The target is glutathione S-transferase: MSIIFHITRCEQWENAKLEGVYRGDTLDSEGFVHCSTSKQIVKVANTLFRSQKGLVLLSIETGRVQSEIRYEGAEGSELYPHIYGPLNINAVVKVIDFEPAKNGMFVPPKGIRQSRHKPPCSGRGH

The starting binder is a nanobody, numbered sequentially along its chain: EVQLLESGGGEVQPGGSLRLSCAASGFTFSSGAMSWYRQAPGKQREWVSVIHSEGSTFYAESVKGRFTISRDNAKNTLYLQMSSLRAEDTAVYYCAKREFLELYPTRRYWGQGTLVTVKP

Predicted starting complex, target first:
């Protein structure tokens, strides 16, 4: 029932939908897909993705994820959700465009729990 | 201070088997996850498998069902049993200790590697 989040590029998500599975950039190099809780996502975005455009935020329902999820982190620090394997597409229950503000910083997107906004990746050609 | 020493590499025929070992020192071996990685010529280093302190194991799809990771905490040793070896398994194999950072990516400590060559 809980929701976790993953930041990726719009084209990576579009390719994943065509392939039927999402692997991300770190599955082959680290063995898992990095995810965040709602309380963690803005810190992650501003630390690792600052000023990057063309991103989407995937809302993932943990009960639908076929790969094992482990909550792991640095000793003495908060834990982050990690998906140990490919992410099945039907576990992604919402996708939202995730764009930085003019100063390059991200804020929580409206409707992170629910969205009635325009389709993600609109107007993303080349 | 963290020291990892791989051994057990060599030449094998397709379909053959090898067992790799990694002797670890300089940290509390039993408390952390340990991993194997490999790097084929001209390729990026890739994750192969991990074993967690409680015994859970995960494998890259390319090796699932053929490789088995294990650990002996009394000997501070990590193992990789490789079977049904194929030409694409030719690589230098590295033992790794990972350390989670506050955010990603994780830090990893590496051994020097042991070469596995699968010859036709």
């Amino acid at each position: 029932m809980s929701i976790i989040f993953h930041i990726t590029r719009c084209e990576q998500w579009e390719n994943a939908k065509l392939e039927g599975v999402y692997r991300g950039d770190t599955l082959d190099s680290e063995g898992f897909v990095h995810c965040s809780t709602s309380k963690q996502i803005v810190k992650v975005a501003n630390t690792l993705f600052r000023s990057q455009k063309g991103l989407v935020l995937l809302s993932i329902e943990t009960g639908r994820v076929q790969s094992e999820i482990r909550y792991e982190g640095a000793e003495g620090s908060e834990l982050y959700p990690h998906i140990y394997g490919p992410l099945n597409i039907n576990a992604v229950v919402k996708v939202i465009d995730f764009e930085p503000a003019k100063n390059g910083m991200f804020v929580p997107p409206k409707g992170i729990r629910q969205s009635r906004h325009k389709p993600p990746c609109s107007g993303r050609g080349h | 201070e963290v020291q990892l020493l791989e051994s057990g590499g060599g030449e094998v025929q397709p379909g053959g088997s090898l067992r790799l070992s990694c002797a670890a020192s300089g940290f509390t071996f039993s408390s952390g996850a340990m991993s194997w990685y490999r790097q084929a010529p001209g390729k990026q280093r890739e994750w192969v498998s991990v074993i967690h302190s409680e015994g859970s194991t995960f494998y890259a799809e390319s090796v699932k069902g053929r490789f088995t990771i294990s650990r002996d905490n009394a000997k501070n040793t990590l193992y990789l049993q490789m079977s049904s070896l194929r030409a694409e398994d030719t690589a230098v194999y590295y033992c790794a200790k990972r350390e989670f950072l506050e955010l990603y990516p994780t830090r990893r400590y590496w051994g020097q590697g042991t070469l596995v060559t699968v010859k036709p």

Every structure and outcome here is a computational prediction, and no binding has been measured.

## His52 to Arg

His52, in the binder's CDR2 loop, hydrogen-bonds to target Arg70 and rests against Tyr84. Can arginine take its place?

The mutation is predicted to impair binding severely, so the starting design remains the baseline. No reliable binding arrangement emerges, possibly because the new positive charge repels Arg70.

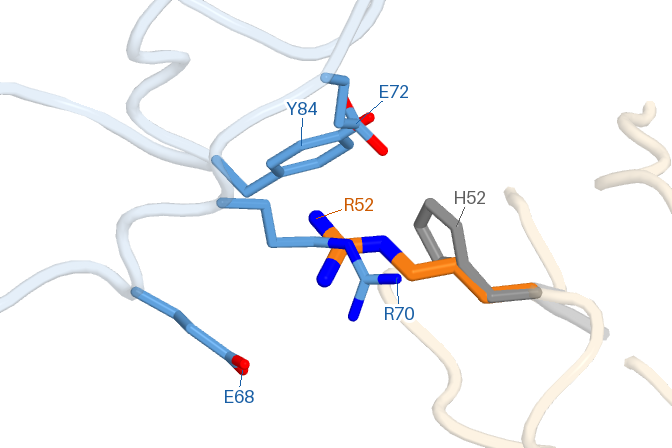
His52 to Arg, overlaid on the baseline pose near target Arg70 and Tyr84, with the old side chain gray, the new one orange and target residues blue. The close-ups each come from a single predicted structure, whose polar contacts are dashed; some don't hold up in repeat predictions, and the text doesn't count them.

## Ser56 to Tyr

Also in CDR2, Ser56 only grazes target Arg70. What does a tyrosine do here?

Computed binding goes down sharply. The complex is too uncertain to interpret, though the ring may simply lack room.

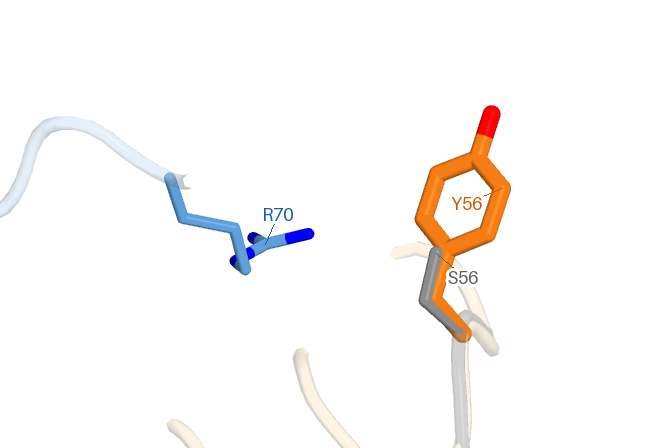
Ser56 to Tyr, overlaid on the baseline pose beside target Arg70.

## Glu54 to Ser

Glu54 in CDR2 forms a salt bridge with target Arg70. How does a neutral serine compare?

It is predicted to be very harmful. The binder can no longer be placed with confidence, suggesting that the charge pair helps anchor this loop.

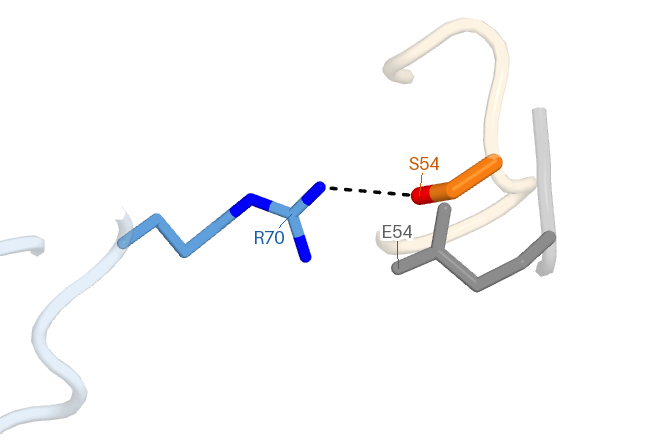
Glu54 to Ser beside target Arg70.

## Leu103 to Pro

In the binder's CDR3 loop, Leu103 lies against target Thr47 and Tyr80. What happens with proline?

Computed binding goes up, and Pro103 joins the baseline. It touches the target's helical Val44 and Thr47, while binder Glu102 settles against Tyr80. Proline's rigid ring may hold the loop in a suitable shape.

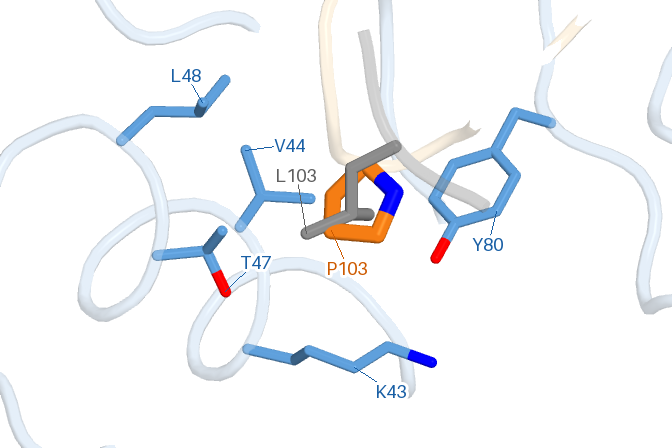
Leu103 to Pro near target Val44, Thr47 and Tyr80.

## Glu102 to Val

Glu102 in CDR3 now hydrogen-bonds to target His34 as well as touching Tyr80. Does valine suit this spot?

The swap is predicted to impair binding. Valine only brushes target Ala74, Ser77 and Tyr80, probably too little contact to repay the lost hydrogen bond.

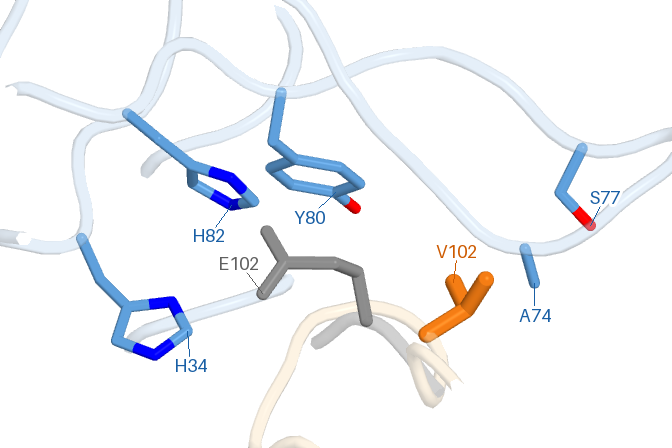
Glu102 to Val near target His34, Ala74, Ser77 and Tyr80.

## Glu102 to Lys

What if the same glutamate, beside target His34 and Tyr80, becomes a positively charged lysine?

Computed binding goes down. Lysine hydrogen-bonds to target Ser77 and rests against it, apparently a poor trade for the His34 and Tyr80 contacts.

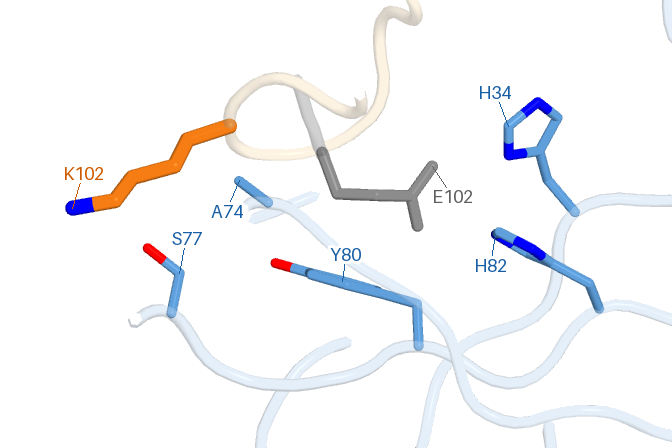
Glu102 to Lys near target His34, Ser77 and Tyr80.

## Arg98 to Leu

Arg98 in CDR3 makes a salt bridge with target Glu72 and a hydrogen bond to Tyr84. How does nonpolar leucine fare?

It is predicted to improve binding, and Leu98 enters the baseline. The contacts do not explain why: leucine has no consistent partner on the target, and binder Tyr37 and Thr106 lose hydrogen bonds to target Ser29 and Glu30, respectively.

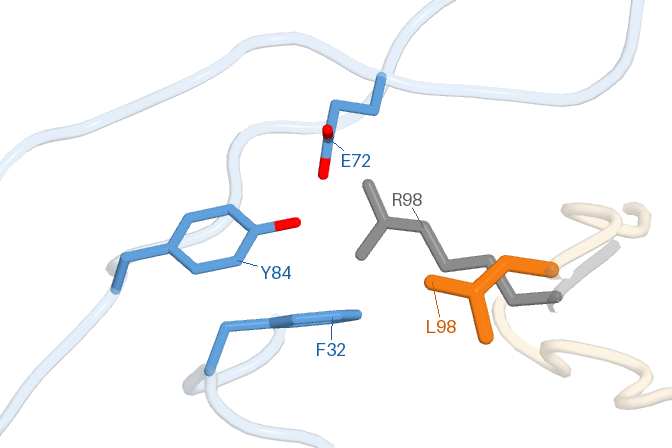
Arg98 to Leu near target Phe32, Glu72 and Tyr84.

## Phe58 to Ala

The ring of CDR2's Phe58 covers target Glu68, Arg70 and Tyr84. What comes of trimming it to alanine?

This design is predicted to impair binding. Alanine reaches only Tyr84, and the lost packing seems to outweigh gains elsewhere, including a hydrogen bond from binder Ser56 to Arg70.

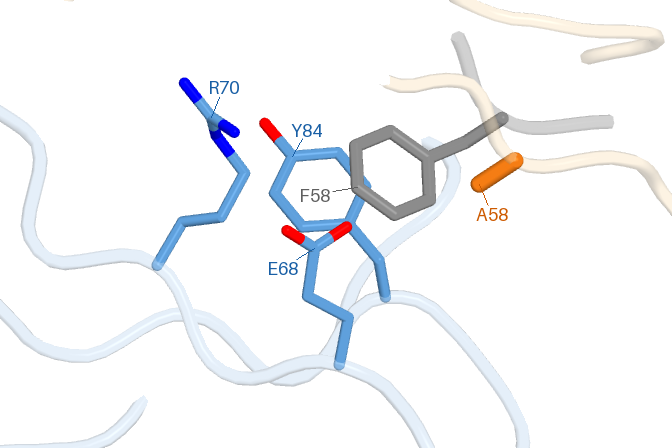
Phe58 to Ala near target Glu68, Arg70 and Tyr84.

## Val50 to Ala

Val50 in CDR2 makes only glancing contact with target Tyr84 in this baseline. Will alanine serve?

Computed binding goes down steeply, leaving no dependable picture of the complex. So light a contact hardly explains that, but valine may also support neighboring binder side chains.

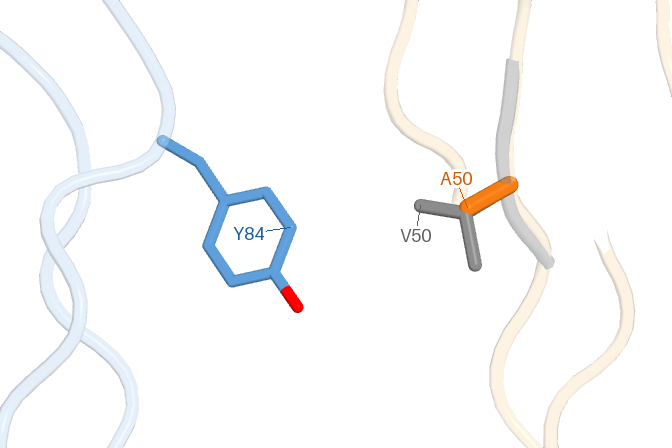
Val50 to Ala, overlaid on the baseline pose beside target Tyr84.

## Glu102 to Tyr

In the current baseline, binder Glu102 forms a salt bridge with target Lys43 and hydrogen-bonds to Tyr80, but sits near the negatively charged Glu78. Is tyrosine a better match?

The mutation is predicted to be harmful. The ring contacts target His34, Val44, Leu48 and Tyr80, while binder Tyr104 loses its hold on His34 and Cys35. The two binder tyrosines may compete for space.

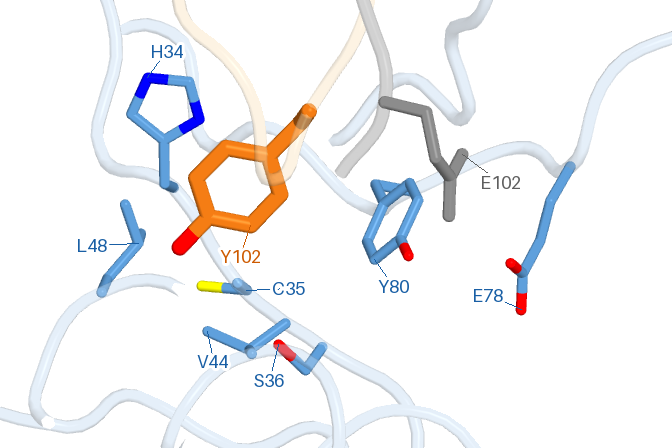
Glu102 to Tyr near target His34, Val44, Leu48 and Tyr80.

## Glu102 to Ser

What about serine in place of that glutamate, near target Lys43, Glu78 and Tyr80?

Computed binding goes up substantially, and the baseline takes on Ser102. Serine stays against Tyr80 and hydrogen-bonds to target His82. Nearby packing shifts, binder Phe100 gains a backbone hydrogen bond with target Ala74, and binder Tyr37 regains its bond to Ser29. A small, neutral, polar residue probably lets the loop settle without crowding or repulsion.

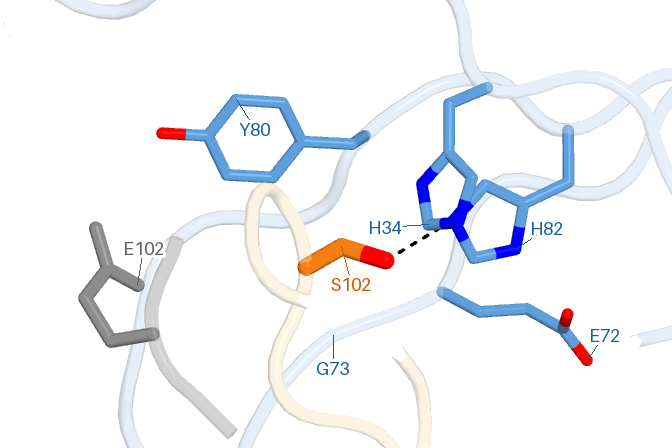
Glu102 to Ser near target Tyr80 and His82, with the previous binder overlaid on the new pose.

## Tyr104 to His

Tyr104 in CDR3 now leans on the target's helical Thr47 and Leu48. Can histidine stand in?

The change is predicted to be harmless but brings no clear gain, so the baseline keeps tyrosine. Histidine only skims these residues and target His34, suggesting that close packing here is not essential.

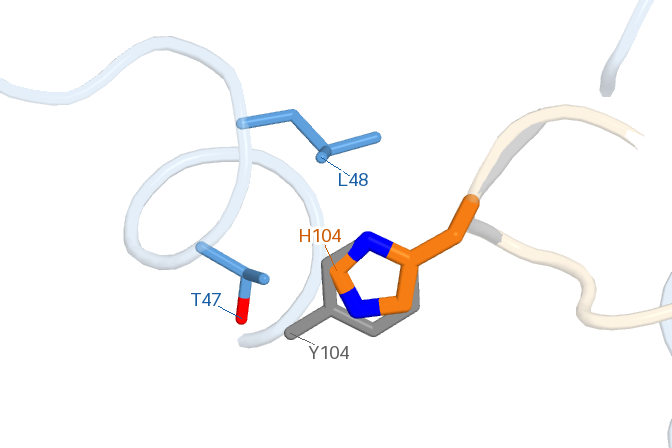
Tyr104 to His beside target Thr47 and Leu48.

## Ser102 to Asp

Binder Ser102 touches target Tyr80 and hydrogen-bonds to His82. What does a short acidic side chain do instead?

Aspartate is predicted to impair binding greatly. It pairs with target Lys43 and hydrogen-bonds to Ser77 and Tyr80, but the His82 bond and the backbone bond to Ala74 disappear. Its charge also sits near target Glu78, which may unsettle the loop.

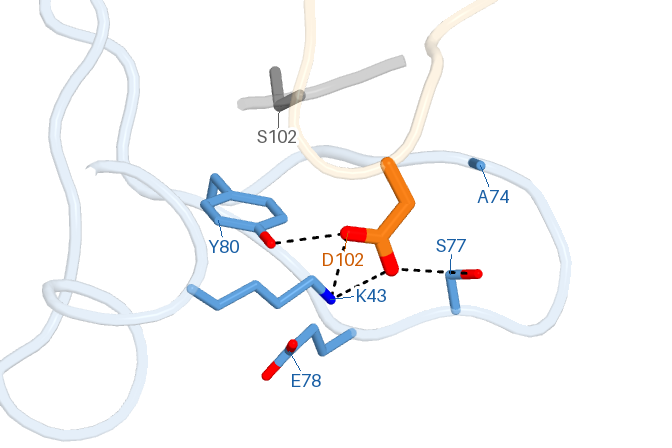
Ser102 to Asp near target Lys43, Glu78 and Tyr80, with the previous binder overlaid on the new pose.

## Thr106 to Arg

Thr106 in CDR3 hydrogen-bonds to target Glu30 through both backbone and side chain. How does arginine perform beside this acid?

It is predicted to be very harmful. Arginine makes a salt bridge with Glu30 and touches target Phe32, but those hydrogen bonds go, as do the ones to target Ser29 and Ala74. Accommodating its length may shift the binder.

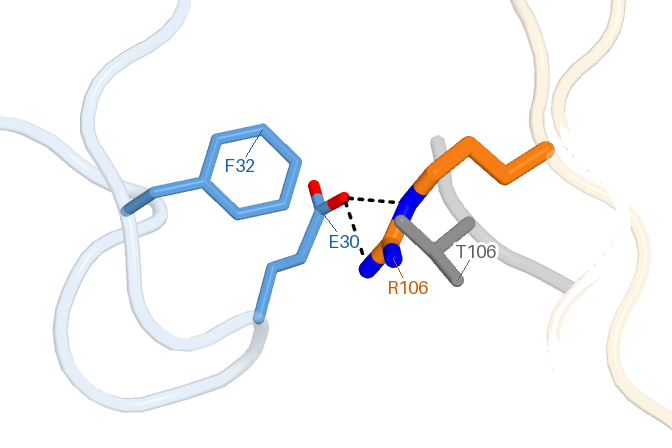
Thr106 to Arg beside target Glu30 and Phe32.

## Pro105 to Lys

Pro105 in CDR3 lightly contacts target Glu30 and His34. What follows from a lysine here?

Computed binding goes down by a wide margin. Lysine finds no lasting partner, binder Ser102 loses its bond to His82, and binder Pro103 leaves Val44 and Leu48. Pro105 probably matters for the loop's shape.

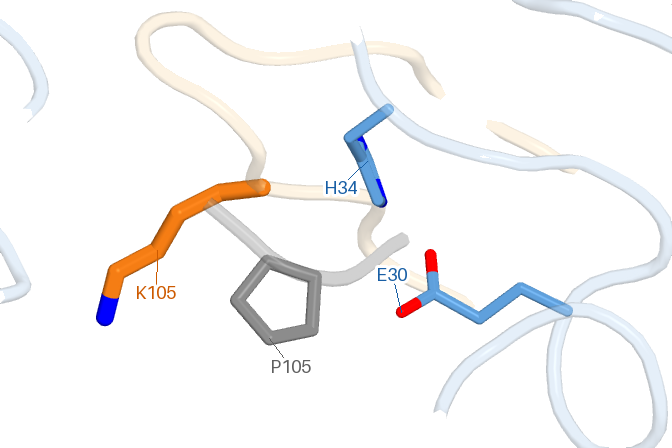
Pro105 to Lys near target Glu30 and His34.

## Phe58 to Tyr

Binder Phe58 still lies across target Glu68, Arg70 and Tyr84. Does adding a hydroxyl make a difference?

Computed binding is essentially unchanged, and phenylalanine stays. Tyrosine preserves the packing and adds a hydrogen bond to Glu68, which may merely replace bonds to water.

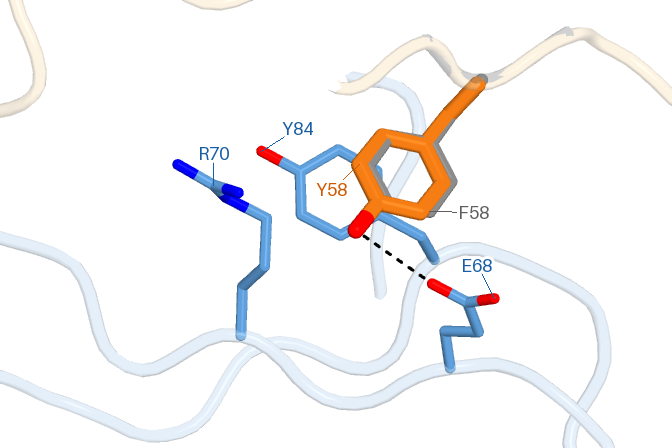
Phe58 to Tyr near target Glu68, Arg70 and Tyr84.

## What this target wants

The best design combines Arg98 to Leu, Glu102 to Ser and Leu103 to Pro, which together are predicted to improve binding greatly over the start.

Its sequence is: EVQLLESGGGEVQPGGSLRLSCAASGFTFSSGAMSWYRQAPGKQREWVSVIHSEGSTFYAESVKGRFTISRDNAKNTLYLQMSSLRAEDTAVYYCAKLEFLSPYPTRRYWGQGTLVTVKP

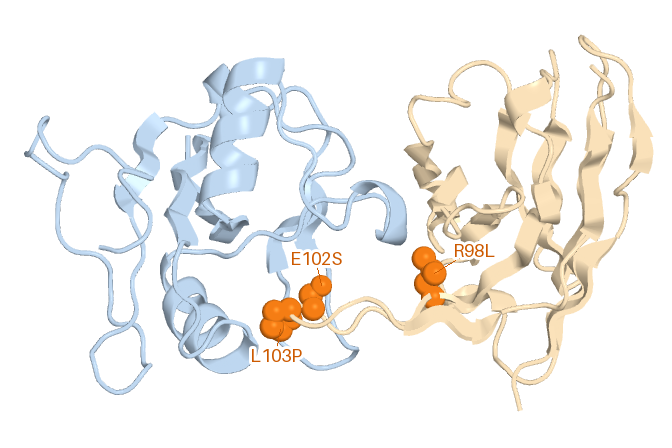
The final complex, with the target pale blue, the binder pale orange and its changed side chains, Leu98, Ser102 and Pro103, as orange spheres.

Around target Arg70 and Tyr84, the predictions favor a binder with histidine at 52, an acid at 54, an aromatic ring at 58 and valine at 50. In the framework, Tyr37 and Trp47 hydrogen-bond to the target's backbone, though neither is varied here.

In CDR3, they favor leucine over arginine at 98, a small neutral hydrogen-bonding residue at 102, prolines at 103 and 105, and threonine at 106 facing target Glu30. Binder Phe100, also untested, supplies packing and a backbone bond, while 104 accepts tyrosine or histidine.

They argue against arginine at 52 or 106, a bulky ring at 56, alanine at 50 or 58, and charged or hydrophobic side chains at 102. Across CDR3, preserving the loop's fit appears to matter more than adding a salt bridge.